# Design review: a minibinder against an actinomycete RNA methyltransferase

The target is an RNA methyltransferase from an Actinomycetes bacterium; the chain shown may be one domain of it. The binder is an 80-residue minibinder.

Target sequence: MESRARAAGVKVIHVADEVLASLADTSTPQGVVAVVEIRSLDLAALPADADLVVILADVRDPGNAGTILRSALAAGADAAVFGTGSVDPYHPKTVRSGAGALFRLPVVRGLETPAAIEALKASGFTLVGADASADVSYTDVDMTGPVAIVLGNEAWGLLAETAALLDRSVSIPMPGPAESLNVGIAGALLLFEAVRQRRTGNLPQP

Starting binder sequence: MIDMPYDDALEMADALGIDVPEGANILVELEKHRLKKGDVLVIYILEVQTDDEEENEKAFKRNMKIAKEVVKEEKEEENS

The starting design lays two helices and two strands against the target. Helix 1 carries Asp8 and Glu11, which form salt bridges with target Arg70, and Asp14, which pairs with target Arg104. Between them, Met12, Ala15 and Leu16 face a greasy patch around target Phe103. On strand 1, Leu30 packs against target Pro92, Val95 and Arg96. Strand 2 runs beside a target strand, with a backbone hydrogen bond from Val48 to target Gln30. Helix 2 crosses target valines and ends with Glu74 paired to target Lys11.

Every structure here is a computer model, and each mutation's effect is inferred by comparing predicted interfaces, not by measuring binding. Each step mutates the running best, which at first is the starting design.

## Step 1: Thr50→Arg

The predicted outcome of Thr50→Arg is no real change in binding to the target, so the running best stays. Thr50 sits in the loop after strand 2, against target Pro29. Arg50 finds no lasting partner, and binder Asn56 and Ala59 also lose their contact with Pro29. That so little changes suggests this edge contributes little.

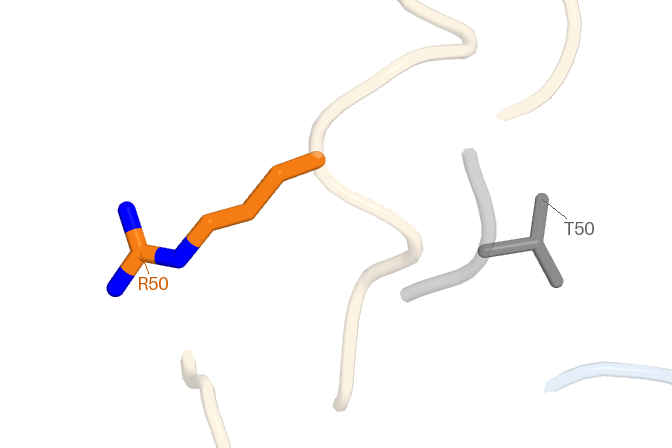
Close-up of Thr50→Arg, old side chain gray and new one orange; no target residue, which would be blue, is close enough to be drawn. These views use one predicted model apiece and draw its polar contacts as dashes; some don't hold up in repeat predictions, and the text doesn't count them.

## Step 2: Glu55→Asn

The Glu55→Asn variant's affinity for the target is estimated to be close to that of the running best, which is kept. Glu55, at the start of helix 2, rests on target Pro29. The shorter Asn55 makes only slight contact with target Thr28, and neighbouring Asn56 lets go of Pro29. Proline offers a charged side chain no opposite charge, which may be why losing the glutamate costs so little.

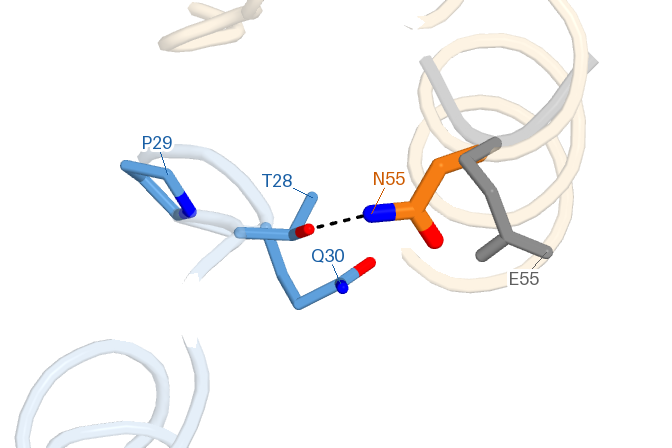
Close-up of Glu55→Asn with target Thr28, Pro29 and Gln30.

## Step 3: Ala15→Asp

The way I see it, Ala15→Asp is a predicted loss for binding, and the running best is unchanged. Ala15 is a small residue on helix 1, tucked against target Phe103 and Arg104. The model cannot place Asp15 reliably, so its new contacts are unknown. A likely reason for the loss is that a charged acid sits poorly beside Phe103, even with an arginine nearby.

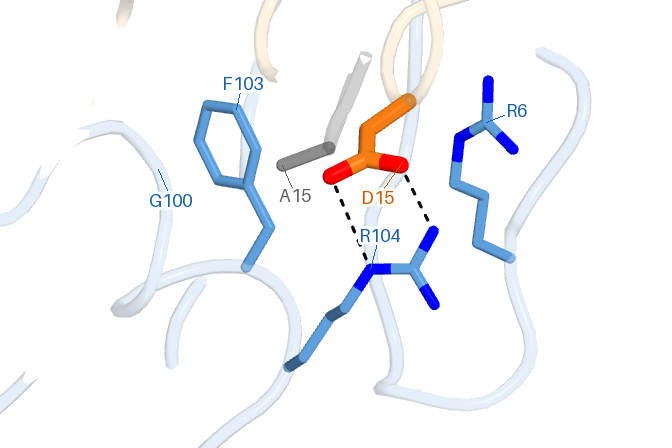
Close-up of Ala15→Asp with target Arg6, Gly100, Phe103 and Arg104.

## Step 4: Ile43→Val and Val48→Ile

Once Ile43→Val and Val48→Ile are introduced together, the binder becomes a tighter binder by prediction, and the pair is carried forward. Both residues are on strand 2. Ile43 has only marginal contact with target Val33 and Ala34, whereas Val43 forms a backbone hydrogen bond with Ala34. Ile48 keeps the backbone bond to target Gln30 and adds side-chain packing there. Elsewhere, binder Lys37 gains a salt bridge with target Glu37, and binder Asp39 reaches target Tyr90. Better strand pairing may explain the gain, but the two mutations are not separated.

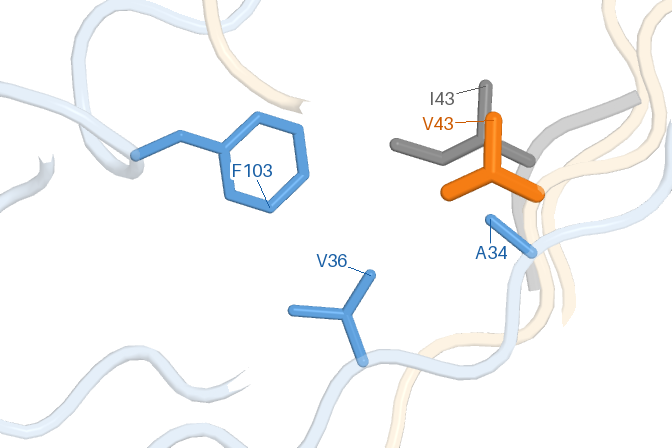
Close-up of Ile43→Val with target Ala34, Val36 and Phe103.

## Step 5: Asp8→Leu and Tyr44→Lys

The predicted outcome of Asp8→Leu with Tyr44→Lys is a large loss of binding to the target, and the pair is dropped. Asp8, on helix 1, pairs with target Arg70 and touches Ala99; Tyr44, on strand 2, packs against target Val33. Neither replacement has a dependable modelled position. Leucine cannot replace the lost charge, and lysine is a poor match for a valine, so either could be responsible.

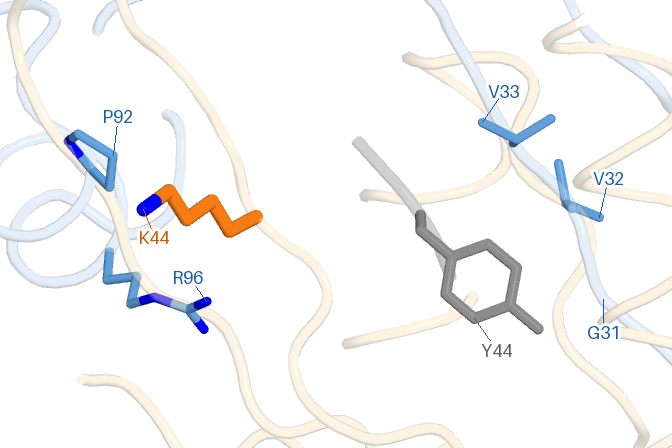
Close-up of Tyr44→Lys, laid onto the earlier design's pose, with target Gly31, Val32, Val33, Pro92 and Arg96.

## Step 6: Asp39→Val

The Asp39→Val variant's affinity for the target is estimated to be close to that of the running best, which stays in place. Asp39, on strand 2, has a salt bridge with target Arg109 but also lies near the like-charged Asp88. Val39 keeps the backbone bond to target Ile38 and the packing on Tyr90. Binder Lys37 loses its contacts with target Glu37, while binder Glu11 gains one with Ala99. Removing a favourable and an unfavourable charge contact together may roughly balance out.

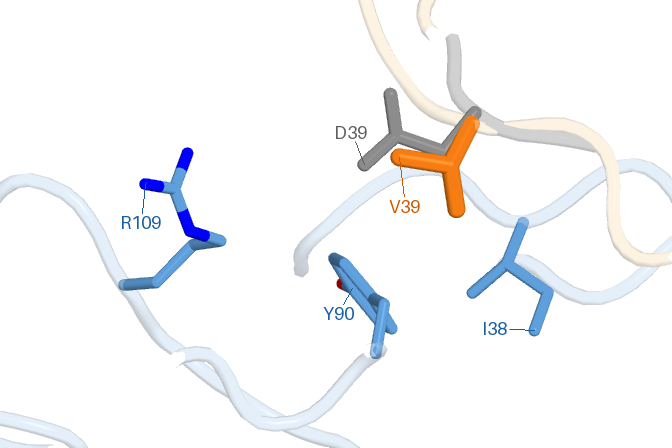
Close-up of Asp39→Val with target Ile38, Tyr90 and Arg109.

## Step 7: Leu41→Tyr

The way I see it, Leu41→Tyr is a loss for predicted binding, and the mutation is not kept. Leu41, on strand 2, shares a backbone hydrogen bond with target Val36 and packs on Ile38, Val95 and Phe103. Tyr41 loses all of these and lands on Tyr90 instead. The larger ring probably does not fit where leucine did, and one new aromatic contact does not make up the difference.

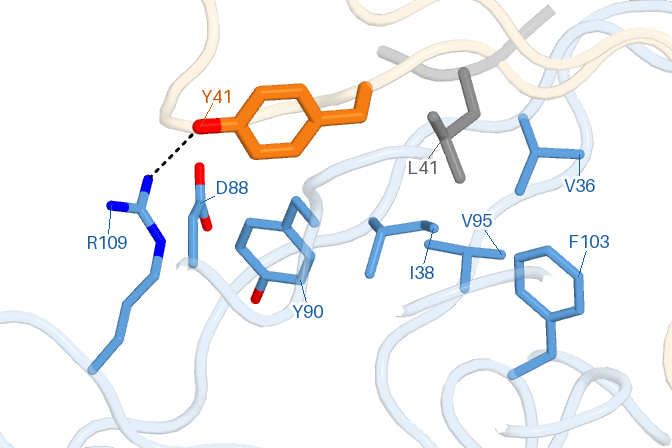
Close-up of Leu41→Tyr with target Val36, Ile38, Asp88, Tyr90, Val95, Phe103 and Arg109.

## Step 8: Leu16→Met

Once Leu16→Met is introduced, the binder becomes a weaker binder by prediction, so Leu16 remains. In the running best, this helix 1 residue packs on target Val36 and Phe103, and its backbone bonds to Arg6. Met16 is not placed with confidence. Methionine is also greasy and of similar size, so the contacts do not really explain the loss; a preference for leucine's branched shape is only a guess.

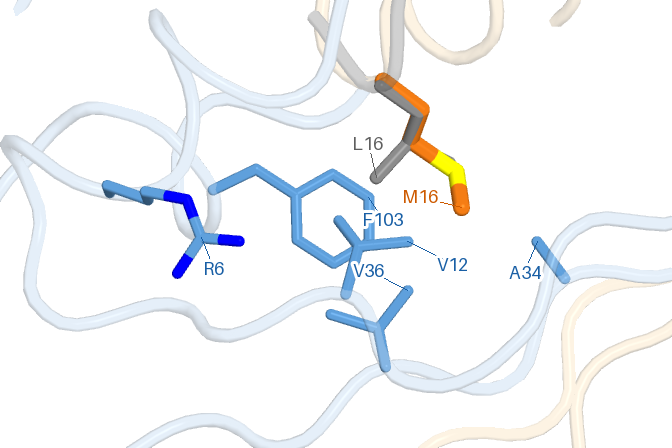
Close-up of Leu16→Met with target Arg6, Val12, Ala34, Val36 and Phe103.

## Step 9: Leu16→Tyr and Ile48→Ser

The predicted outcome of Leu16→Tyr with Ile48→Ser is a large loss of binding to the target, and both are discarded. Leu16 packs on target Val36 and Phe103, and Ile48 packs on and backbone-bonds to Gln30. Neither new side chain can be located reliably. Tyrosine is bulkier than leucine and serine less greasy than isoleucine, but this step cannot divide the blame.

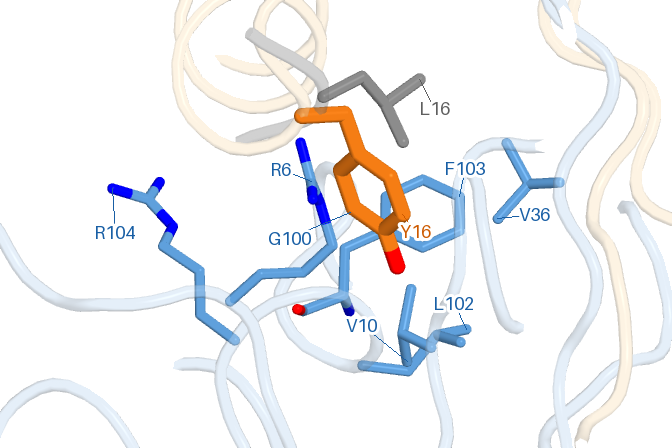
Close-up of Leu16→Tyr, laid onto the earlier design's pose, with target Arg6, Val10, Val36, Gly100, Leu102, Phe103 and Arg104.

## Step 10: Leu30→Phe

The Leu30→Phe variant's affinity for the target is estimated to be far lower than that of the running best, which keeps its leucine. Leu30, on strand 1, packs on target Pro92, Val95 and Arg96. Phe30 has no reliable position in the model. Since phenylalanine is also greasy, its extra bulk is the likelier problem.

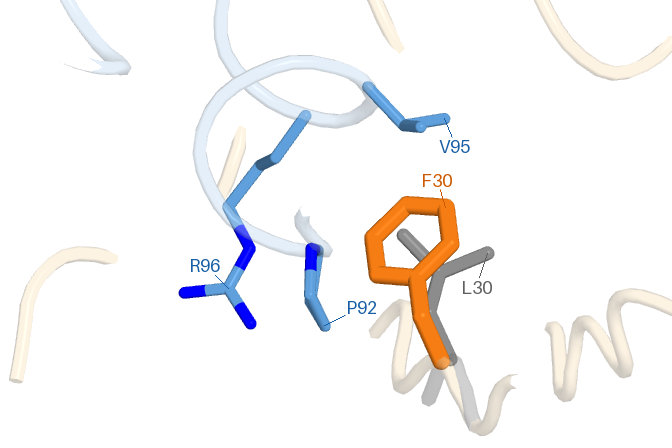
Close-up of Leu30→Phe with target Pro92, Val95 and Arg96.

## Step 11: Ala67→Tyr

The way I see it, Ala67→Tyr is a large predicted loss for binding, and alanine stays. Ala67 lies on helix 2 and only grazes target Val33 and Val35. The model has no firm placement for Tyr67. A small residue this near the target probably leaves too little room for a large ring.

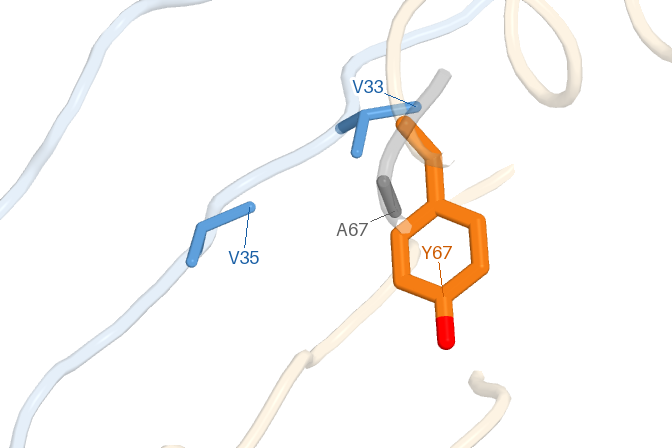
Close-up of Ala67→Tyr with target Val33 and Val35.

## Step 12: Val28→Phe and Leu30→Ala

Once Val28→Phe and Leu30→Ala are introduced, the binder becomes a weaker binder by prediction, and the running best stands. Both are on strand 1. Phe28 packs on target Val95 and Arg96 but gives up Val28's backbone bond to Arg96; Ala30 keeps only Pro92 of leucine's three contacts. The whole pose shifts, and binder Lys37 loses target Glu37. The smaller Ala30 plausibly leaves space unfilled, though the two effects cannot be separated.

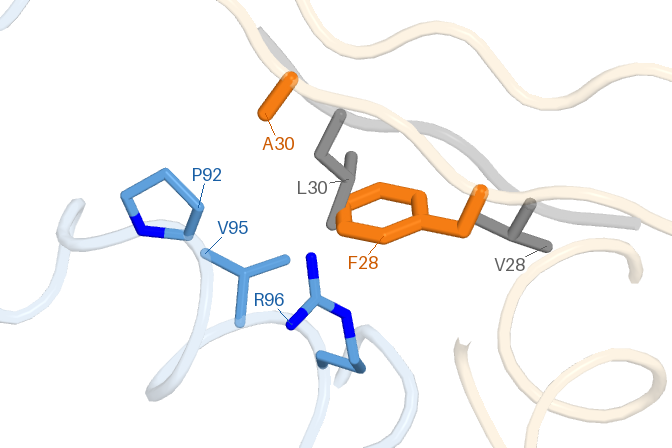
Close-up of Val28→Phe and Leu30→Ala with target Pro92, Val95 and Arg96.

## Step 13: Leu30→Asn and Ile48→Leu

The predicted outcome of Leu30→Asn with Ile48→Leu is a large loss of binding to the target, and neither is kept. Leu30 packs on target Pro92, Val95 and Arg96, while Ile48 sits on Gln30. Both replacements are poorly resolved in the model. Polar asparagine in a greasy contact is the more obvious suspect, but Ile48→Leu is not cleared.

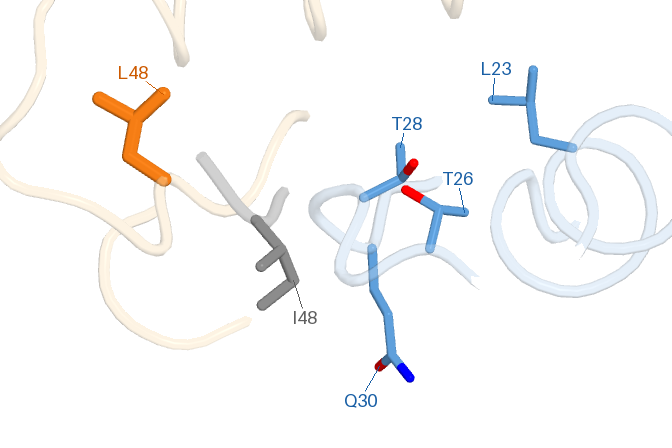
Close-up of Ile48→Leu with target Leu23, Thr26, Thr28 and Gln30.

## Step 14: Met12→Gln

The Met12→Gln variant's affinity for the target is estimated to be far lower than that of the running best, which retains Met12. This helix 1 residue packs on target Val95, Ala99, Gly100 and Phe103. Gln12 has no trustworthy position. Glutamine is about as long as methionine but polar, so the loss of greasy character is the likely cause.

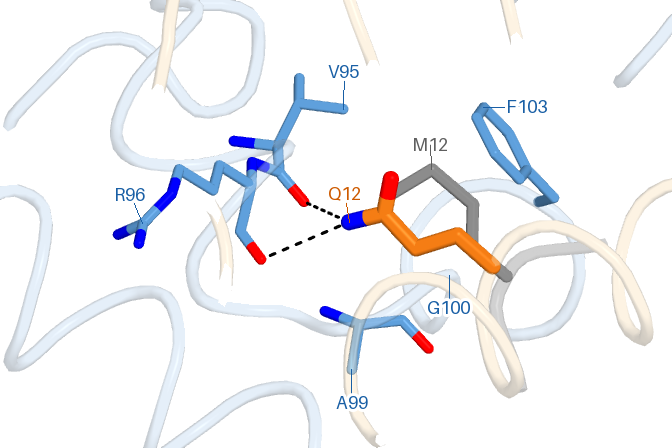
Close-up of Met12→Gln with target Val95, Arg96, Ala99, Gly100 and Phe103.

## Step 15: Leu16→Tyr

The way I see it, Leu16→Tyr is a large loss for predicted binding, and leucine stays. This is the step 9 mutation without its partner, so it is damaging by itself in the model. Tyr16 again lacks a dependable position beside target Val36 and Phe103. Its added bulk is a reasonable explanation.

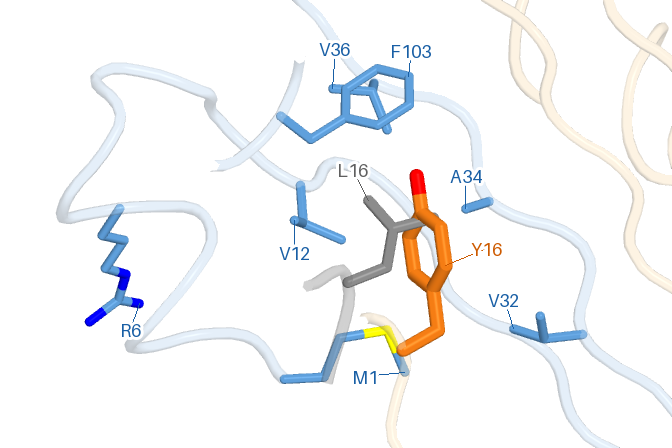
Close-up of Leu16→Tyr with target Met1, Arg6, Val12, Val32, Ala34, Val36 and Phe103.

## Step 16: Asn63→Tyr

Once Asn63→Tyr is introduced, the binder becomes a much tighter binder by prediction, and the mutation is carried forward. Asn63, on helix 2, only brushes target Gly31 and Val33. Tyr63 packs on Val15, Leu20 and Gly31, and its side chain hydrogen-bonds to the backbone of Val32. The pose shifts too: binder Leu16 reaches target Val10, while Lys37 loses its packing on Glu37. A large aromatic side chain with a polar tip probably suits this greasy stretch with exposed backbone.

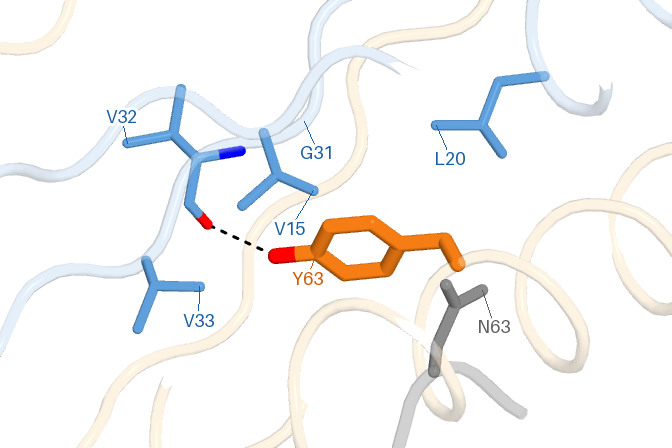
Close-up of Asn63→Tyr with target Val15, Leu20, Gly31, Val32 and Val33.

## The final design

The overall best is the step 16 design, which carries Ile43→Val, Val48→Ile and Asn63→Tyr. It is predicted to bind far better than the starting design, with a confidently modelled interface.

Final binder sequence: MIDMPYDDALEMADALGIDVPEGANILVELEKHRLKKGDVLVVYILEIQTDDEEENEKAFKRYMKIAKEVVKEEKEEENS

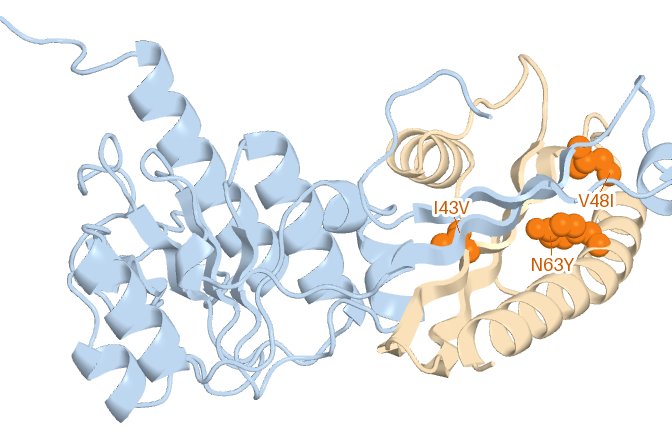
The whole final complex, target pale blue and binder pale orange, with the side chains that differ from the start as orange spheres.

## What this target wants from a binder

The predictions favor a snug, greasy core around target Phe103, Val95 and Pro92. Position 12 wants a greasy side chain rather than a polar one of similar length. Positions 16 and 30 favor leucine: methionine and tyrosine both lose at 16, and phenylalanine loses at 30. Alanine and asparagine also appear in losing designs at 30, but each came with a second mutation. Leu41 is better than tyrosine, and Ala15 better than aspartate.

On helix 2, size matters position by position. Tyrosine at 63 gives a large predicted gain, while tyrosine at 67 gives a large predicted loss. Aromatic bulk belongs where there is room and a backbone partner, not wherever the helix faces the target.

On strand 2, valine at 43 with isoleucine at 48 is favored as a pair, with the credit unassigned. Acids on helix 1 match target Arg70 and Arg104, so keeping them is sensible, but only Asp8 was changed, and together with Tyr44. Positions 39, 50 and 55 appear tolerant of the single changes tried, and are less promising places to look for gains. Above all, avoid polar or oversized side chains in the Phe103 core.